# Designing a minibinder against a GyrI-like protein

The starting design was a 69-residue, three-helix minibinder, modelled with its first helix lying across a GyrI-like domain-containing protein from Bacillaceae. However plausible, all structures and binding effects described here were computed, not measured.

Target sequence: MEIIKLEPFCIVGMKVVCDWRGLSVEMPKAWEEIRNRVMEIENLESNEFYDICLRVQGEEFTQLVGCRVFEINDVPPGMTGVLIPAASYAYFHHLRPENEIADSFGKLHGWVKEQGYTVDPTDFKIQKSSHPQEDGHHLYLRIQNI

Starting binder: DDDDDDDFSDNWKRALARALQQLYIYLIFQGGGSFSEEDQEEFAEFLRNFDDYSPEELIDFVDRFFRRR

Predicted starting complex, target first:
């Protein structure tokens, strides 16, 4: 586990604004749509999918599932282009089965506290699936200055 | 042979699991408040076994889990 700084990057994909119930209802629909429509995205940097929690305010989640692009130009209908700002993250390359990803996020959260940082409660995570040529998942928890 | 059907079902169920992983992260941020360490472990154990559940069973678990508060 390590602290890493990400430079700004662009994502085009499906944005979902919902409460906790909507996560289980709306997110599968968003994933199905982005998988079926990825070929519509211009300036695609890779076919790797990102699952990003952009914001949590009270019980409202703003989620984005999409692909990294070199720049945001013509965004397909029903999709959103988002610039992810530069930030620091606690990072872990999860190589265990996908059903253990929650455990890895829990351990990563505990590790951040041991390092003397605080996870940002309003912008929780980035989860990047590896390209088919690479195994595992890249897990990021945004951290605050202490 | 139902390889495409298997992939479709797995894709939907995997998307649901990812959404529930986000919900788990929300739970751990509430740790010591509304959700005990036992609640957090119960949810994590559920997610470790998500392959054993249908999508409907996954949604049912989440509904019951959050209604207990």
């Amino acid at each position: 586990m390590e602290i890493i700084k990400l430079e700004p990057f662009c994502i085009v994909g499906m944005k979902v604004v919902c409460d906790w119930r909507g996560l289980s209802v709306e997110m599968p629909k968003a994933w199905e749509e982005i998988r079926n429509r990825v070929m519509e995205i211009e300036n695609l940097e890779s076919n790797e999918f990102y699952d990003i929690c952009l914001r949590v305010q009270g019980e409202e989640f703003t989620q984005l599932v999409g692909c990294r692009v070199f720049e945001i130009n013509d965004v397909p209908p029903g999709m959103t282009g988002v610039l992810i700002p530069a930030a620091s993250y606690a990072y872990f390359h999860h190589l265990r089965p996908e059903n253990e990803i929650a455990d890895s996020f829990g351990k990563l959260h505990g590790w951040v506290k041991e390092q003397g940082y605080t996870v940002d409660p309003t912008d929780f995570k980035i989860q990047k699936s590896s390209h088919p040529q690479e195994d595992g998942h890249h897990l990021y928890l945004r951290i605050q200055n202490i | 042979d139902d390889d495409d059907d298997d992939d479709f079902s797995d894709n939907w169920k995997r998307a649901l699991a990812r959404a529930l992983q986000q919900l788990y992260i929300y739970l751990i941020f509430q740790g010591g408040g509304s959700f005990s360490e036992e609640d957090q472990e119960e949810f994590a154990e559920f997610l470790r076994n998500f392959d054993d559940y249908s999508p409907e069973e996954l949604i049912d678990f989440v509904d019951r889990f959050f209604r207990r508060r």

Helix 1 supplied most of the interface. Its early turns lay on target Pro28 and Trp31, its middle met the strands bearing target Cys53 and Gln127, and its end reached target His109 and Pro121. Arg48 in binder helix 2 formed a salt bridge with target Asp103, while helix 3 rested against target Trp20 and Arg21. Each trial mutated the current lead, meaning the best binder so far.

## Trial 1: Leu20Thr

Carrying Leu20Thr, the binder was predicted to attach less firmly. Leu20, in helix 1, had only grazed target Ser24, and threonine made no lasting contact. Threonine's β-branched side chain suits helices poorly, which may have mattered more than that faint contact. The starting design remained the lead.

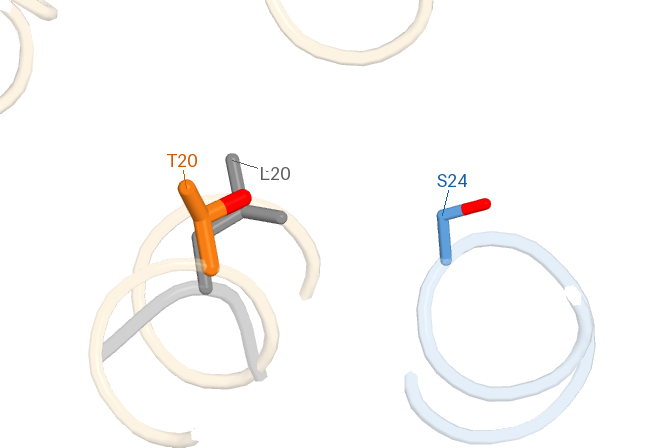
Leu20Thr near target Ser24, with the old side chain in gray, the new in orange and the target residue in blue. Dashes in these pictures mark polar contacts in a single prediction; the text goes by what most predictions agree on, which may be fewer bonds.

## Trial 2: Gln21Asn

The Gln21Asn complex was computed to hold together about as tightly as the current lead's. The shorter amide in helix 1 still touched target Ile101 and hydrogen-bonded to target Gln127, but lost a hydrogen bond to the target's Glu98 backbone, suggesting that this bond was dispensable. The mutation was not kept.

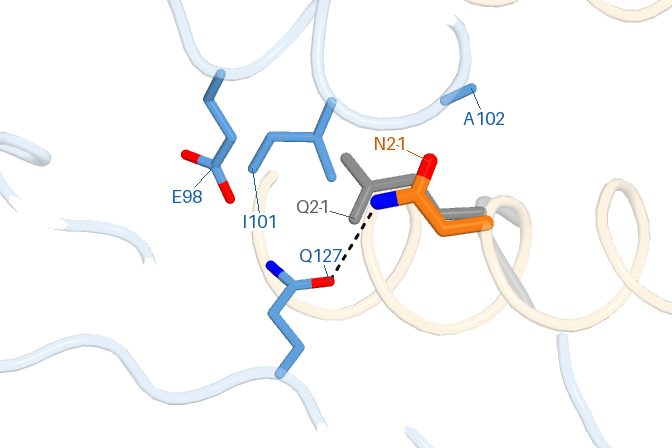
Gln21Asn among target Glu98, Ile101, Ala102 and Gln127.

## Trial 3: Ala15Met, Ala19Met, Phe29Trp, Phe66Ile

Together, Ala15Met, Ala19Met, Phe29Trp and Phe66Ile were expected to make a far looser binder. In the lead, the two alanines faced the target helix spanning Leu23 to Trp31, Phe29 met target His109 and Pro121, and Phe66 met target Trp20. The variant could not be placed reliably and was dropped. Enlarging three side chains on helix 1 may have crowded the interface, but no single mutation could be blamed.

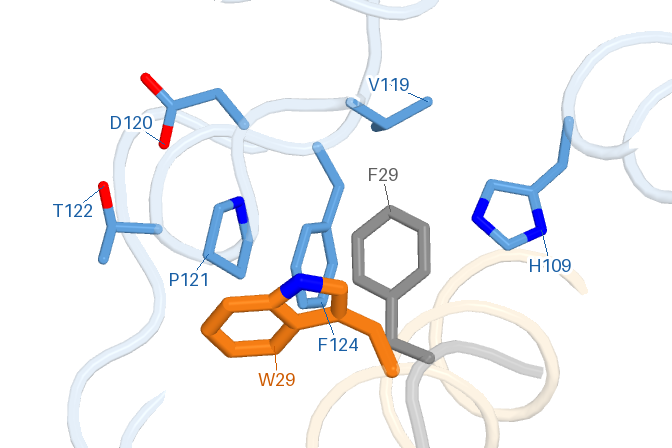
Phe29Trp, overlaid on the earlier design's pose, near target His109, Val119, Pro121 and Phe124.

## Trial 4: Gln22Tyr

The binder carrying Gln22Tyr fell far short of the current lead in predicted binding. Midway along helix 1, Gln22 had rested against target Cys53, Phe61 and Gln63. Tyrosine kept the Cys53 contact, reached target Lys125 and hydrogen-bonded to the backbone of target Asp51 and Gln127. However, binder Arg18 lost its hydrogen bond to target Ser129 and came near the like charge of target Arg35. In this setting, fitting the ring may have unsettled its neighbours, and the lead was unchanged.

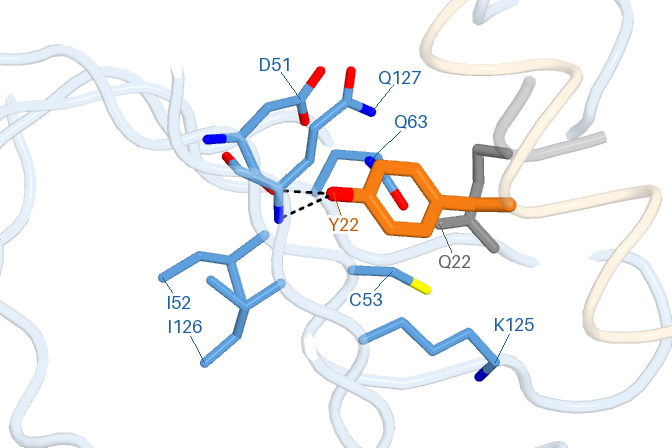
Gln22Tyr beside target Asp51, Cys53, Gln63, Lys125 and Gln127.

## Trial 5: Phe29Asp

Under Phe29Asp, modelled binding was better. At the end of helix 1, phenylalanine had lain against target His109, Val119, Pro121 and Phe124. Aspartate kept the Pro121 contact, hydrogen-bonded to His109 and formed a salt bridge with target Lys125, suggesting that this patch preferred a complementary charge to a hydrophobic ring. Binder Gln22 also left target Cys53 and Phe61 for the Lys125 backbone, and binder Ile25 reached target Leu141. This variant became the current lead.

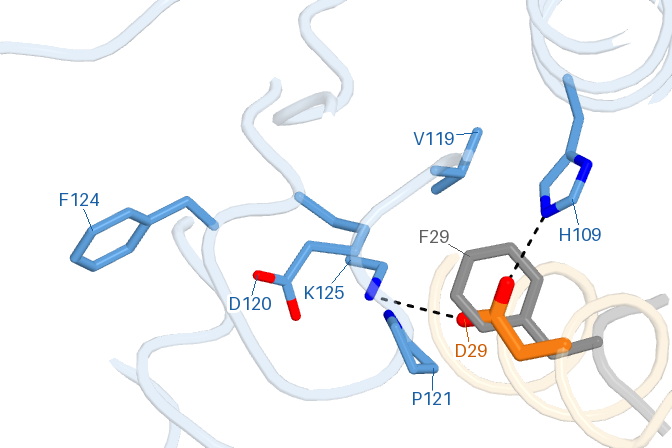
Phe29Asp with target His109, Pro121, Phe124 and Lys125.

## Trial 6: Ala19Gln, Gln22Tyr, Leu23Val, Phe65Val

For the variant combining Ala19Gln, Gln22Tyr, Leu23Val and Phe65Val, predicted affinity was higher than the current lead's. Binder Gln19 retained alanine's contacts with target Leu23 and Met27 and added target Gln63. Binder Tyr22 lay against target Asp51, Cys53 and Lys125, hydrogen-bonding to the backbone of Asp51 where glutamine had used that of Lys125. Binder Val23 only brushed the target, and position 65 had no stable target contact before or after.

Gln22Tyr alone had fared badly in the starting design, so context evidently mattered. The smaller Val23 may have made room, or the inherited Asp29 may have altered the fit, but neither effect was isolated. All four mutations were carried forward.

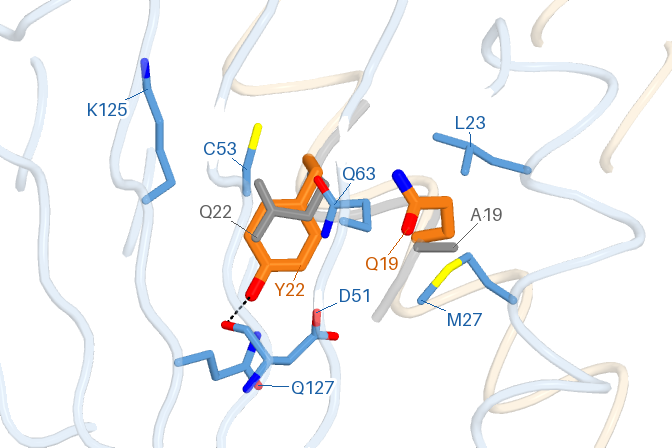
Gln22Tyr and Ala19Gln with target Leu23, Met27, Asp51, Cys53, Gln63 and Lys125.

## Trial 7: Trp12Met, Arg14Phe, Ile25Glu, Val62Met

With Trp12Met, Arg14Phe, Ile25Glu and Val62Met, the binder was predicted to attach far less firmly. No dependable structure of the complex emerged. In the lead, Trp12 and Val62 touched target Pro28 and Trp20, respectively. Phenylalanine could not reproduce Arg14's salt bridge to target Glu98, and Ile25Glu put a charge where isoleucine had met the target's hydrophobic Phe105 and Leu141. Either change might have contributed, and the set was discarded.

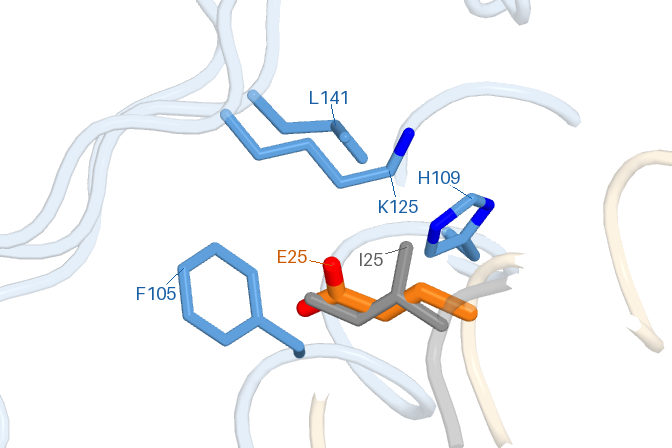
Ile25Glu among target Phe105, His109, Lys125 and Leu141.

## Trial 8: Phe35Tyr

The Phe35Tyr complex was computed to be far less tightly bound than the current lead's. Neither ring made a persistent target contact from this binder loop, so the contacts did not explain the loss. Phe35 stayed.

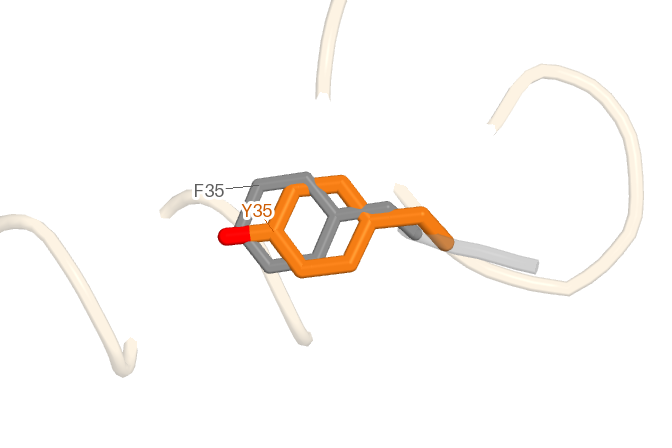
Phe35Tyr, with no target residue near enough to draw.

## Trial 9: Ile25Leu

Ile25Leu was expected to leave the binder neither appreciably tighter nor looser. From helix 1, both isomers nestled against target Phe105, Lys125 and Leu141, suggesting that the site tolerated either branching pattern. The lead kept isoleucine.

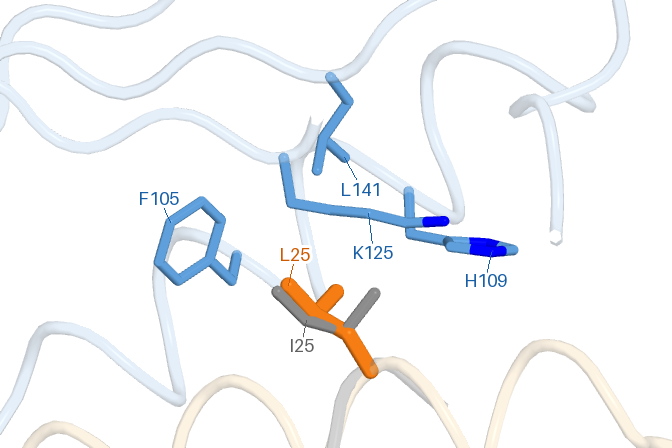
Ile25Leu beside target Phe105, His109, Lys125 and Leu141.

## Trial 10: Ile28Leu

The binder carrying Ile28Leu roughly matched the current lead in modelled binding. Near the end of helix 1, each side chain leaned on target His109, apparently offering an equivalent nonpolar surface. The mutation was not adopted.

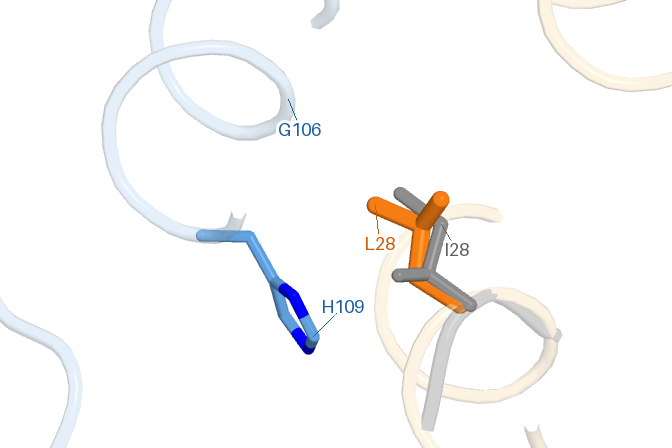
Ile28Leu near target Gly106 and His109.

## Trial 11: Arg18Ser, Val23Ile, Tyr24Leu, Arg48Lys

Under Arg18Ser, Val23Ile, Tyr24Leu and Arg48Lys, predicted binding was far worse, and the binder's placement was uncertain. In the lead, Arg18 lay on target Trp31, paired with target Asp51 and hydrogen-bonded to target Gln127 and Ser129. Short, uncharged serine probably could not sustain that network, although the other mutations also altered side chains facing target Trp20, Ala102 and Asp103. None was kept.

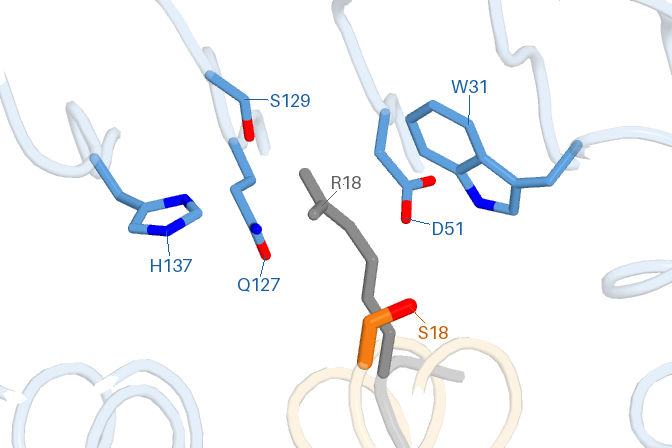
Arg18Ser with target Trp31, Asp51, Gln127 and Ser129.

## Trial 12: Arg18Phe, Gln21Arg, Asp29Ser, Arg48Phe

The variant with Arg18Phe, Gln21Arg, Asp29Ser and Arg48Phe had far lower computed affinity than the current lead. It lacked the charges that had paired with target Asp51, Lys125 and Asp103, as well as the amide that had bonded to target Gln127. Those combined losses plausibly explained why no convincing binding mode appeared. The lead stood.

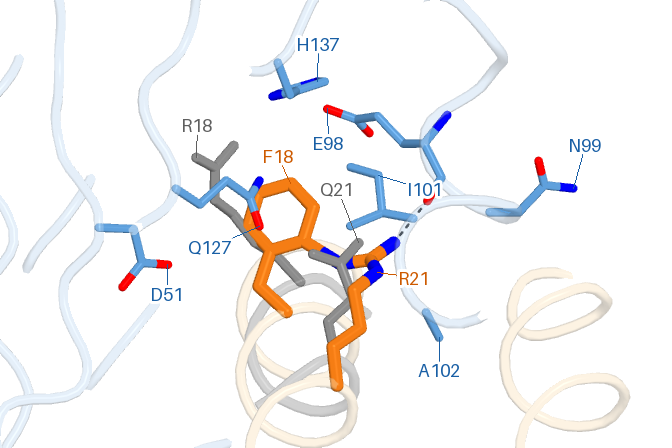
Arg18Phe and Gln21Arg near target Asp51, Glu98, Ile101 and Gln127.

## Trial 13: Phe8Asn, Gln21Tyr, Ile28Leu, Asp63Gln

Carrying Phe8Asn, Gln21Tyr, Ile28Leu and Asp63Gln, the binder was expected to hold on far less firmly. Binder Tyr21 gained contacts with target Glu98, Ala102 and Phe105, but neither it nor binder Arg18 kept a hydrogen bond to target Gln127. Asp63Gln removed the salt bridge to target Arg21, and Phe8Asn a faint contact with target Glu32. Ile28Leu had been neutral alone, so suspicion fell on the other three. The variant was set aside.

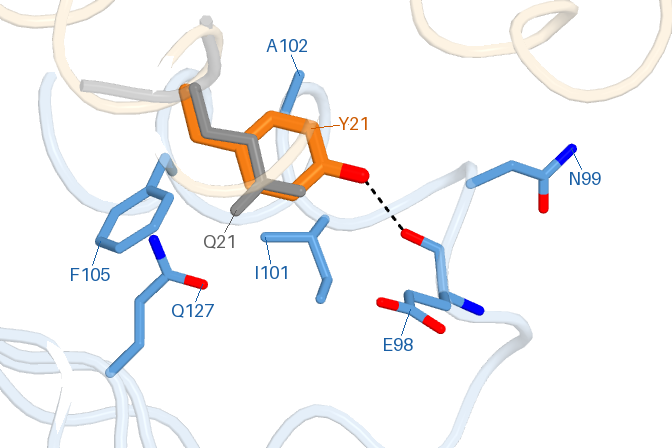
Gln21Tyr among target Glu98, Ile101, Ala102, Phe105 and Gln127.

## Trial 14: Arg14Lys, Ala15Lys, Leu20Ile, Ile59Asn

With Arg14Lys, Ala15Lys, Leu20Ile and Ile59Asn, the complex was predicted to be far weaker than the current lead's, and its geometry was unresolved. In the lead, Arg14 paired with target Glu98, Ala15 tucked against target Pro28 and Trp31, and Leu20 and Ile59 touched target Trp20. Lysine may have been too large for alanine's place, and asparagine too polar for isoleucine's. All four were dropped.

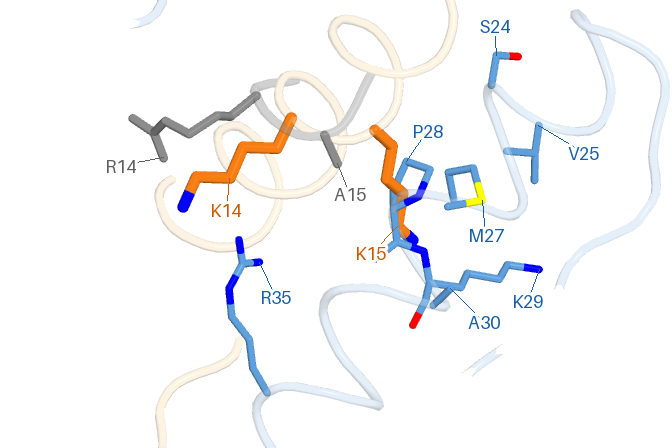
Ala15Lys and Arg14Lys, overlaid on the earlier design's pose, near target Met27, Pro28, Lys29 and Arg35.

## Trial 15: Phe66Leu

Phe66Leu made for a far looser binder in the prediction. Leucine in helix 3 still touched target Trp20, as binder Leu16 and Val23 now did. However, binder Asp63 lost contact with that tryptophan, binder Gln19 left target Leu23, and binder Arg18 lost its hydrogen bond to target Ser129. The aromatic ring may therefore have helped seat the whole binder. Phe66 was retained.

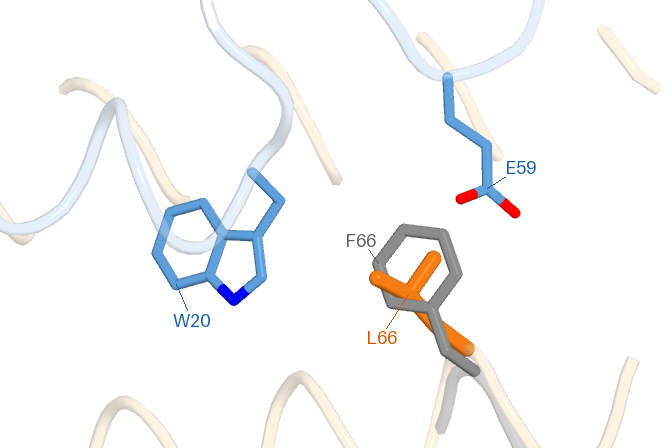
Phe66Leu beside target Trp20 and Glu59.

## Trial 16: Phe8Tyr, Arg18Ile, Val23Asn, Asp29Asn

The binder bearing Phe8Tyr, Arg18Ile, Val23Asn and Asp29Asn greatly underperformed the current lead in computed binding, and could not be positioned with confidence. Binder Phe8 and Val23 had only skimmed the target, whereas Arg18 and Asp29 had formed salt bridges with target Asp51 and Lys125. Losing those charges was a plausible but unproven cause. The lead was unchanged.

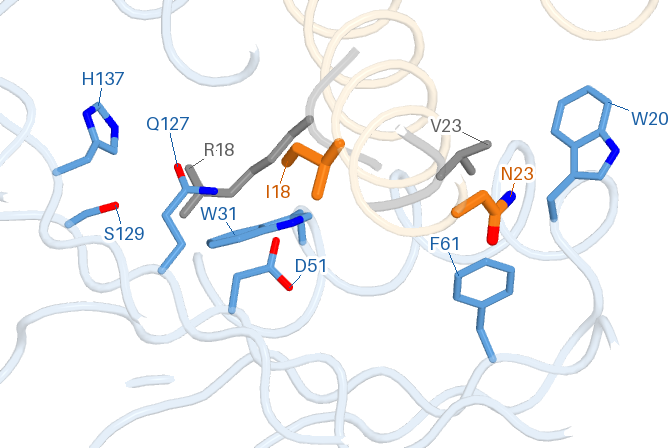
Arg18Ile and Val23Asn, overlaid on the earlier design's pose, with target Trp20, Trp31, Asp51, Phe61 and Gln127.

## Trial 17: Phe8Asn, Trp12Met, Leu47Thr, Arg48Lys

Under Phe8Asn, Trp12Met, Leu47Thr and Arg48Lys, modelled binding was far worse. The backbone of binder Thr47 hydrogen-bonded to target Asn99, but binder positions 8, 12 and 48 all disengaged. Methionine lost tryptophan's contact with target Pro28, and lysine, despite its charge, lost arginine's salt bridge to target Asp103. Their separate costs were unknown, and none of the mutations was kept.

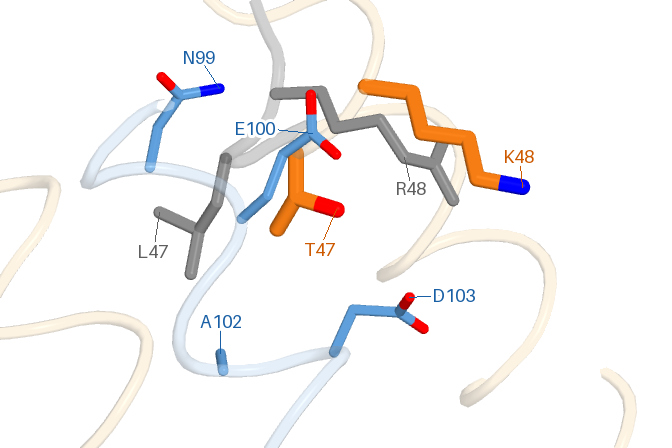
Leu47Thr and Arg48Lys near target Asn99, Glu100, Ala102 and Asp103.

## What this target wants from a binder

The best design came from trial 6. It carried Ala19Gln, Gln22Tyr, Leu23Val, Phe29Asp and Phe65Val, had a confidently modelled interface, and was predicted to bind far better than the start.

Final binder: DDDDDDDFSDNWKRALARQLQYVYIYLIDQGGGSFSEEDQEEFAEFLRNFDDYSPEELIDFVDRVFRRR

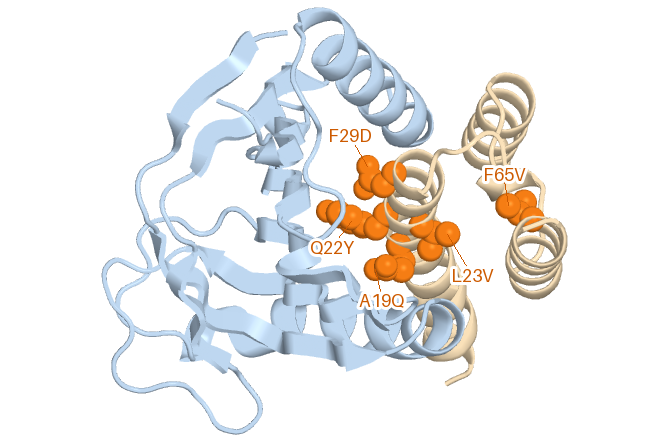
The final complex, with the target in pale blue, the binder in pale orange and side chains differing from the start as orange spheres.

The predictions favored complementary charges: binder Arg14, Arg18, Asp29, Arg48 and Asp63 opposite target Glu98, Asp51, Lys125, Asp103 and Arg21, respectively. Of these, only Asp29 was tested alone. They also favored nonpolar cover for target Trp20, particularly an aromatic ring at binder position 66. Along helix 1, they accepted glutamine or asparagine at 21 and isoleucine or leucine at 25 and 28, while Tyr22 was favored only alongside Gln19, Val23, Asp29 and Val65.

The predictions disfavored Leu20Thr, Phe66Leu and, for no evident reason, Phe35Tyr. Less certainly, since these changes came in groups, they argued against bulk at binder position 15, charge at 25, and replacing binder Trp12, Arg18 or Arg48.